The starting design is a 64-residue minibinder of three helices, set against an AraC effector-binding domain-containing protein from Cellvibrio. Its structures and outcomes are all computed predictions, and none comes from an assay.

Target sequence: MNASNNTSADADTIFSPPRIEQAGPFLIAGLREPLDENAPQKIPQLWQQLISRWDEITQRVNTVDYGLCIHLHSHEYYYMAGCGVWDFTGLPESFSPFIIPSHTYAVFTHNGSVLNIRDTIDFVFDKWLPSSGYKHATAPENALHFFERYGEKFDPDTGSGDIEIWLPVTNL

Starting binder: MEELEEFLRFVNRNPDMTFEEAKEEFKELYKELHKKGEGFNPEVDEEYQFVLAYFLMTFMKSRR

A model of the two together, with the target as the first chain:
Amino acid sequence: MNASNNTSADADTIFSPPRIEQAGPFLIAGLREPLDENAPQKIPQLWQQLISRWDEITQRVNTVDYGLCIHLHSHEYYYMAGCGVWDFTGLPESFSPFIIPSHTYAVFTHNGSVLNIRDTIDFVFDKWLPSSGYKHATAPENALHFFERYGEKFDPDTGSGDIEIWLPVTNL
Amino acid sequence: MEELEEFLRFVNRNPDMTFEEAKEEFKELYKELHKKGEGFNPEVDEEYQFVLAYFLMTFMKSRR
């Protein structure tokens, strides 16, 4: 029983139900790292590297950014920070391509600061998914575990707005 | 959290602040907000590193 940082009343009133959306594919280019015991240090470094190399990705389709959790069958997880592109031609060395597949997604709006996004991720997996009537469509059929989407209306001054968690799902 | 929003605005108003300077200031704010004491080691603290990642993503978007 975990009531430490969210009382049942507060947790229930913060989170909106998801929309269910058929979407994709989305072509993503970015930087990717394995998630192992060094993951806590690697993810901040990944975003730092991306900022320093941002101008090297010239084929961007918009200003939307993505954080992808990639789960290979029976293997390691990867985190990828990237943006949407119209193709993978001429990507600079060490940039990785990934295709978010055409699929059904449960899409959750994150309210408030991105610095609290863990609360929404925990809600998705710990509260919503178990009783949703949906199954998490991940490995082995789908390498994508879930992704964060930072839309064009994201406001860096508040660290908020247009933030979504996208979960691939199938019917039970 | 209003303190985090005020910090983000401060960073945005100071375009000469480097990545390393912003990271150091964020660390100090995090320690204060979470009442971290002498045993806190940011380099290996998973919760801090998780939150740091999203601060740095926000910093990236503010600078481009």
């Amino acid at each position: 029983m975990n009531a430490s940082n969210n009382t049942s009343a507060d947790a229930d009133t913060i989170f909106s139900p998801p929309r269910i959306e058929q979407a994709g594919p989305f072509l993503i280019a970015g930087l990717r790292e394995p998630l192992d015991e060094n993951a806590p240090q690697k993810i901040p470094q990944l975003w730092q590297q991306l900022i320093s190399r941002w101008d090297e990705i010239t084929q961007r389709v918009n200003t939307v950014d993505y954080g992808l959790c990639i789960h290979l069958h029976s293997h390691e997880y990867y985190y990828m920070a990237g943006c949407g592109v119209w193709d993978f031609t001429g990507l600079p060395e060490s940039f990785s391509p990934f295709i978010i597949p055409s699929h059904t997604y449960a899409v959750f709006t994150h309210n408030g600061s991105v610095l609290n996004i863990r609360d929404t991720i925990d809600f998705v997996f710990d509260k919503w998914l178990p009783s949703s009537g949906y199954k998490h469509a991940t490995a082995p059929e789908n390498a994508l575990h879930f992704f964060e989407r930072y839309g064009e209306k994201f406001d860096p001054d508040t660290g908020s707005g247009d933030i979504e968690i996208w979960l691939p799902v199938t019917n039970l | 959290m209003e303190e985090l929003e005020e910090f983000l605005r401060f960073v945005n108003r100071n375009p000469d602040m480097t990545f390393e300077e912003a990271k150091e200031e964020f660390k100090e704010l995090y320690k204060e907000l979470h009442k971290k004491g002498e045993g806190f080691n940011p380099e290996v603290d998973e919760e801090y590193q998780f939150v740091l990642a999203y601060f740095l993503m926000t910093f990236m978007k503010s600078r481009r």

Helix 3 supplies most of the interface. Binder F50, Y54 and M57 lie along a largely hydrophobic surface that includes target W47, V114, I117 and Y150, while binder K61 pairs with target D65. Helix 1 rests against target L115 and the target loop from P156 to T158, and helix 2 reaches target Q48 through binder F19. Every mutation below is in the binder and is judged against the parent, the best design up to that point.

Round 1 introduces F50I/F55H in helix 3, where F50 lies against target I117 and R118 and F55 grazes target L115. Predicted binding is greatly reduced, and the variant cannot be placed on the target with confidence. Replacing both phenylalanines may cost hydrophobic packing at the interface or within the binder, but this round cannot separate the mutations.

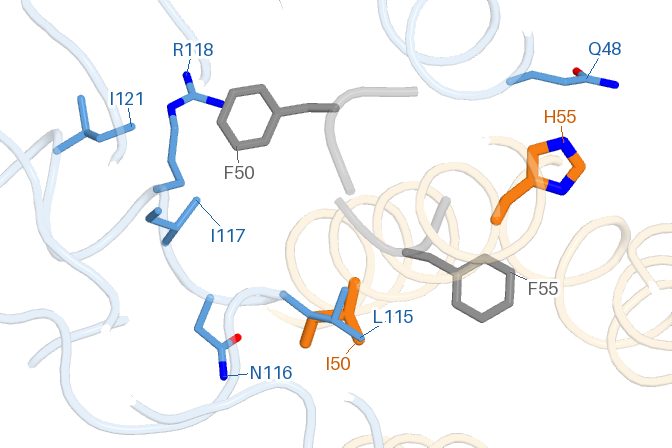
F50I/F55H laid onto the parent's pose, with old side chains in gray, new ones in orange, and target residues including L115, I117 and R118 in blue. Dashes in these pictures mark polar contacts in a single prediction; only those that persist from model to model count as bonds in the text.

Round 2 tests Y54W in the middle of helix 3. The tyrosine sits among target V114, I117, E148 and Y150 and forms a hydrogen bond with that glutamate. Predicted binding is reduced, and no reliable pose emerges. Tryptophan is bulkier and lacks the hydroxyl, so it probably matches neither the shape of the site nor its polar partner.

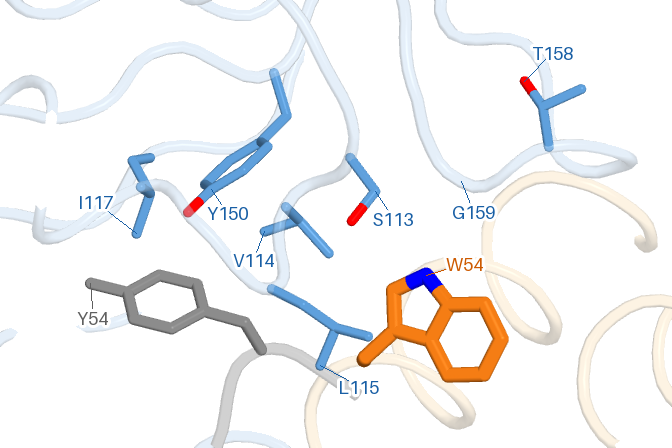
Y54W among target V114, I117 and Y150.

In round 3, K61M replaces a lysine near the end of helix 3 that forms a salt bridge with target D65 and touches target F154 and P156. Predicted binding is greatly improved, and the variant becomes the parent. Methionine gives up the salt bridge but keeps those neighbours and adds target W47 and I51, suggesting that a flexible nonpolar chain suits this patch. Contacts also shift elsewhere: binder R9 and R13 meet target T158 and D157, respectively, while binder F19 leaves target Q48.

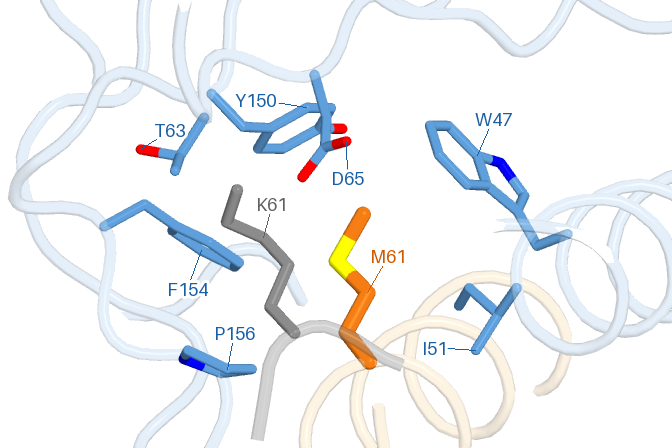
K61M with target W47, I51, D65, F154 and P156.

Round 4 makes L4T/E5H in helix 1. L4 rests on target S113 and L115, whereas E5 only brushes target G112, S113, T158 and S160. The pair leaves predicted binding essentially unchanged and is not kept. Threonine still reaches target L115 and histidine stays peripheral, which may explain the tolerance.

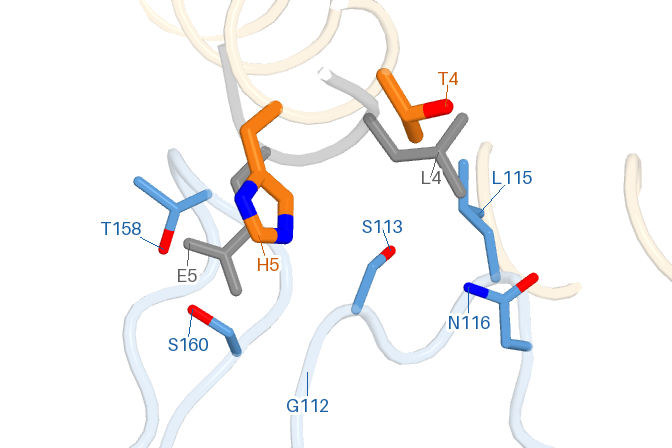
L4T/E5H beside target S113, L115 and T158.

Round 5 applies F50E to a ring that, in this parent, leans on target R118. Predicted binding is about the same, so the parent stands. The glutamate forms a salt bridge with that arginine, plausibly trading nonpolar contact for a charge pair of similar worth.

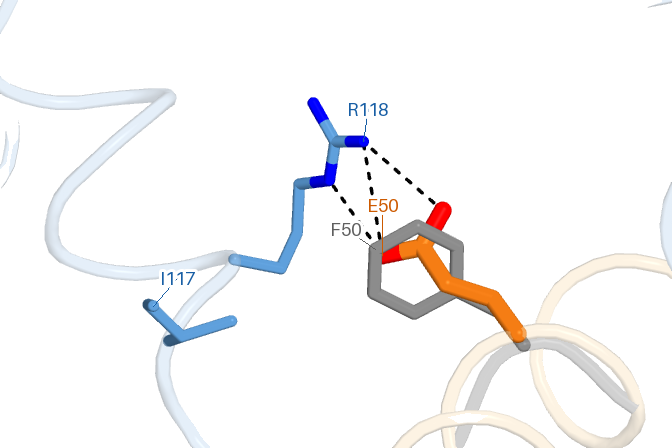
F50E beside target I117 and R118.

Round 6 tests N12L in helix 1, where the asparagine makes a hydrogen bond to the backbone of target P156 and touches target D157. The result is a large reduction in predicted binding. Leucine still meets the aspartate, but its side chain cannot form the hydrogen bond, and binder L4 and L8 lose contacts too. The asparagine therefore seems to hold helix 1 in register with the target loop.

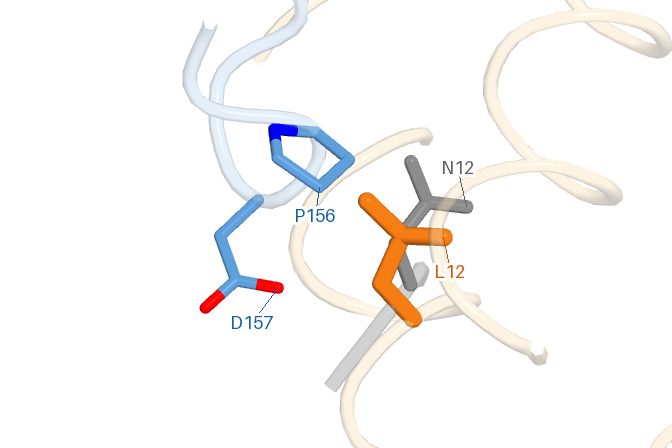
N12L next to target P156 and D157.

In round 7, R64F alters the binder's C-terminal residue, which lies against target I51 and W54 and forms a salt bridge with target D65. Predicted binding is sharply reduced. Phenylalanine touches target I51 and S52, the salt bridge is gone, and binder M61 loses target W47 and D65. Arginine probably fits because it offers both a long chain for packing and a charge for the aspartate, which binder position 61 no longer supplies.

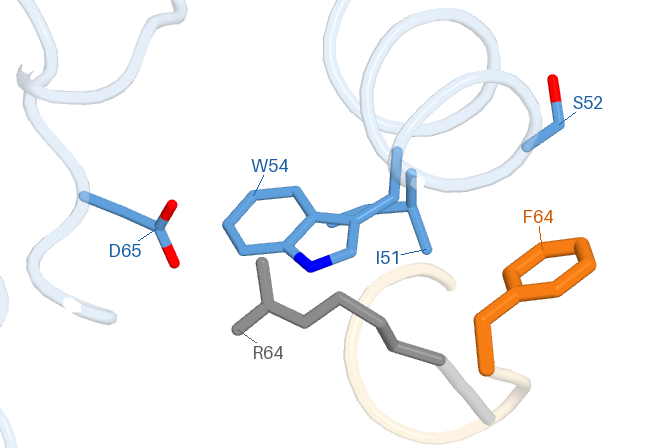
R64F with target I51, S52, W54 and D65.

Round 8 introduces F19L in helix 2, at a position with no persistent target contact in the parent. Predicted binding is improved, and the mutation is carried forward with K61M. Leucine only skims target Q48, so the contacts do not explain the gain; an effect on the binder's own packing is possible.

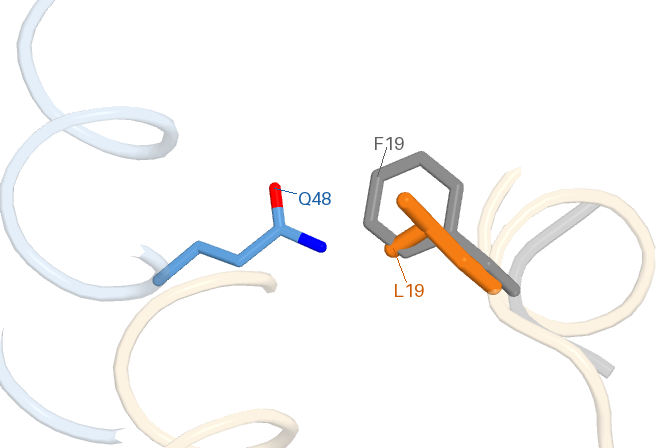
F19L near target Q48.

Round 9 combines T58S/M61K in helix 3. T58 lightly touches target V114, F154, P156 and G159, and M61 sits against target W47, D65, F154 and P156. Predicted binding is effectively unchanged, and the parent is retained. Serine meets target F154, while lysine recovers the salt bridge to target D65 and makes a hydrogen bond to the backbone of target T63. Round 3 would suggest a penalty for restoring lysine. The serine may compensate, as may binder L19, which now reaches target Q48 and I51, but neither possibility is isolated.

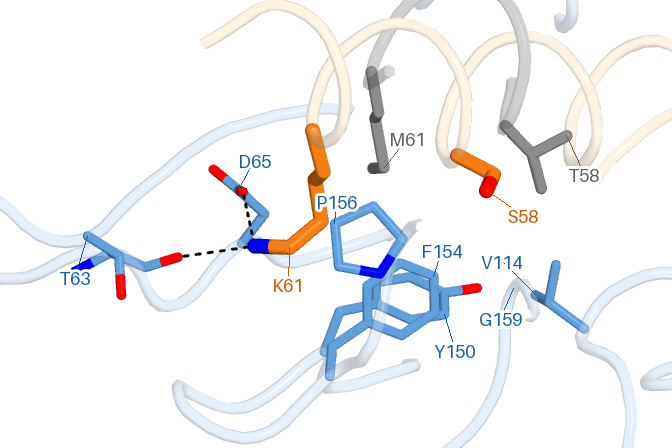
T58S/M61K with target T63, D65, F154 and P156.

Round 10 reverses a charge with E5K, at a glutamate that now touches target T158 and forms a hydrogen bond with target S160. No appreciable change in predicted binding follows, and the glutamate stays. Lysine keeps the contact with target T158 without the hydrogen bond, implying that neither that bond nor the negative charge is essential.

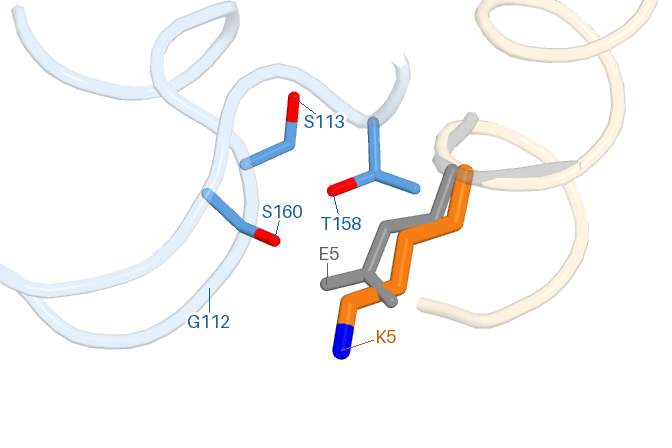
E5K near target T158 and S160.

Round 11 makes F50I alone, replacing the ring that lies on target I117 and R118. Predicted binding holds about level, and the mutation is not adopted. Isoleucine makes only glancing contact with target P40 and R118, so the ring's packing appears dispensable. This points to F55H, or the combination, as the cause of the loss in round 1, although the parent has since changed.

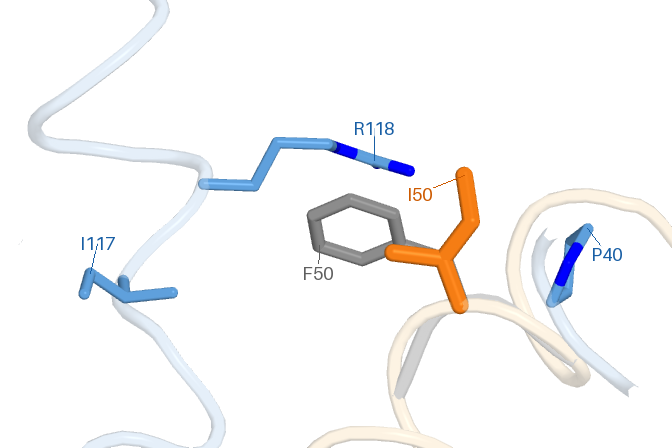
F50I with target P40, I117 and R118.

In round 12, E5W replaces the glutamate that contacts target T158 and S160. Predicted binding is reduced. Tryptophan lies against both residues without the hydrogen bond, and the distant binder M60 loses target I51. Since lysine is tolerated without that bond, the likelier cause is a bulky ring disturbing how the binder sits.

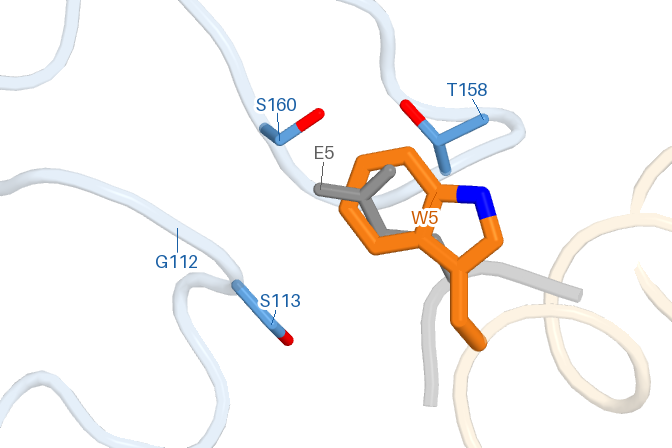
E5W beside target T158 and S160.

Round 13 pairs mutations in helices 1 and 3, L8T/A53L. L8 touches target L115 and T158, and A53 touches target P44. Together they improve predicted binding, and both enter the parent. Threonine keeps only target T158, while the new leucine rests on target I43. Binder F55 now settles on target L115, and binder T58 on target G159. A larger hydrophobic residue may fill the space by target I43, and a small polar one may suit the loop, but neither mutation can be credited alone.

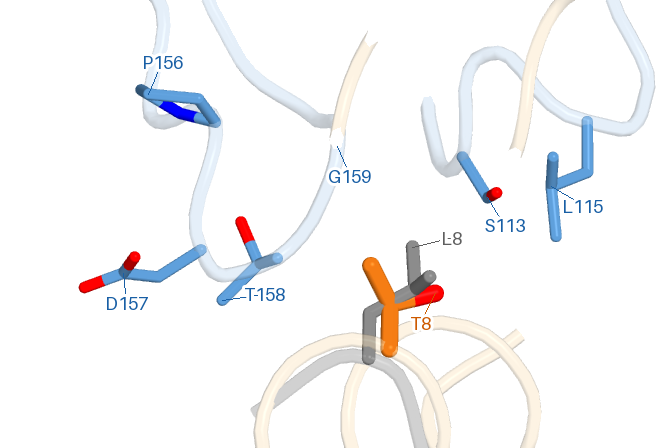
L8T with target L115, D157 and T158.

Round 14 tests E5G/Y54E. E5 contacts target T158 and S160, while Y54 nestles against target V114 and I117 and makes its hydrogen bond to target E148. Predicted binding is greatly reduced, leaving no dependable placement of the binder. Glutamate at position 54 would remove aromatic packing and bring a like charge near target E148, and glycine may destabilize helix 1. Either could contribute.

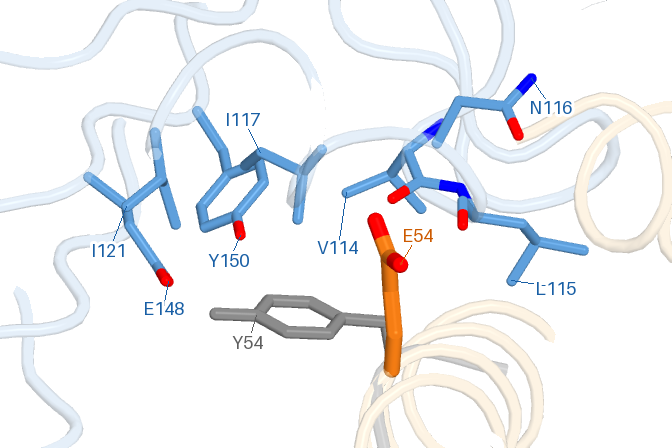
Y54E laid onto the parent's pose, among target V114, I117, E148 and Y150.

Round 15 makes R9Q in helix 1. The arginine lies against target T158, and its backbone forms a hydrogen bond with that of target D157. The mutation reduces predicted binding. Glutamine keeps target T158, but the backbone bond disappears, binder L4 leaves target S113 and L115, and binder M1 and E5 reach target N116. Because glutamine has the same backbone groups as arginine, the lost bond probably reflects a shift of the helix.

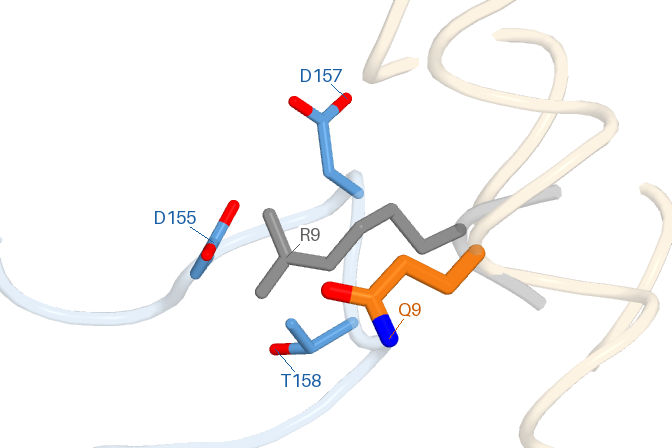
R9Q beside target D155, D157 and T158.

Round 16 introduces E5L/L33F. E5 touches target T158 and is hydrogen bonded to target S160, whereas L33 in helix 2 has no regular contact with the target. Predicted binding is strongly reduced. The new leucine turns to target S113 and L115, which binder L4 loses, and binder T8 leaves target T158; F33 makes no lasting contact. Leucine may draw helix 1 out of position, though an effect of phenylalanine on the fold cannot be excluded.

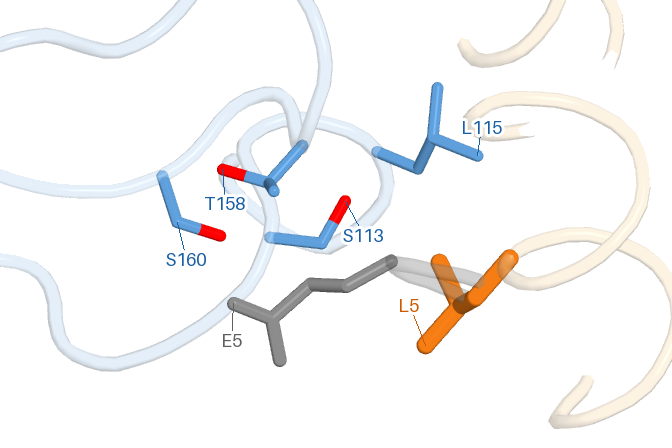
E5L with target S113, L115, T158 and S160.

In round 17, M61F replaces the methionine surrounded by target W47, I51, D65, F154 and P156. A large reduction in predicted binding follows. Phenylalanine has the same neighbours, so the local contacts do not account for the loss. Binder L4 and E5 do lose contacts, suggesting that the rigid ring is accommodated only by moving the binder.

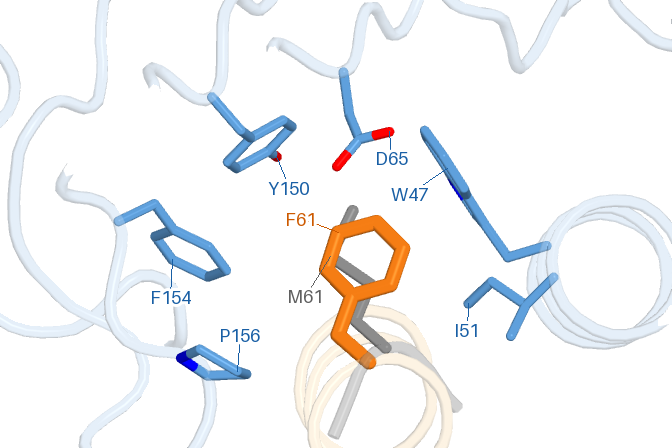
M61F among target W47, I51, D65, F154 and P156.

The best design overall is the one from round 13, carrying L8T/F19L/A53L/K61M. Its predicted binding is greatly improved over the start, and its interface is modelled with confidence.

Final binder: MEELEEFTRFVNRNPDMTLEEAKEEFKELYKELHKKGEGFNPEVDEEYQFVLLYFLMTFMMSRR

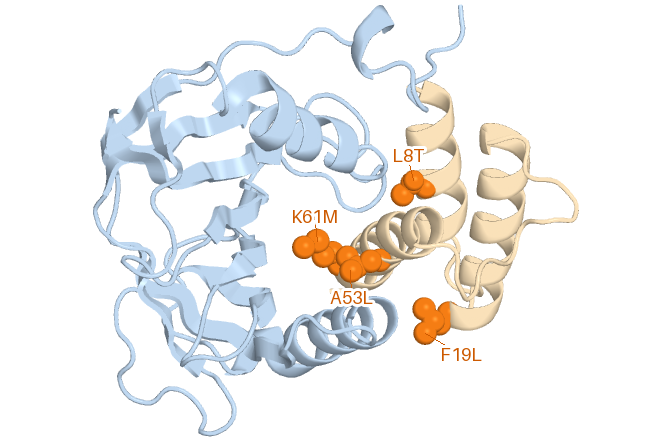
The final complex, with the target in pale blue, the binder in pale orange and the side chains of L8T/F19L/A53L/K61M as orange spheres.

The predictions favor a binder whose helix 3 covers the target's hydrophobic surface while satisfying the acidic residues beside it. On the binder, this means tyrosine at 54 for target V114, I117 and E148, and arginine at 64 for target D65. Flexible methionine suits binder position 61, between target W47, I51 and F154, although lysine does about as well alongside T58S in a later parent. Leucine at 53 with threonine at 8 is favored as a pair, and leucine at 19 helps for reasons the contacts leave open. Helix 1 appears to depend on binder N12 and R9 to hold the backbone of target P156 and D157. Binder position 50 accepts glutamate or isoleucine, and position 5 accepts lysine or, with L4T, histidine. The predictions disfavor tryptophan at binder position 5 or 54, phenylalanine at 61 or 64, leucine at 12 and glutamine at 9, along with the pairs F50I/F55H, E5G/Y54E and E5L/L33F.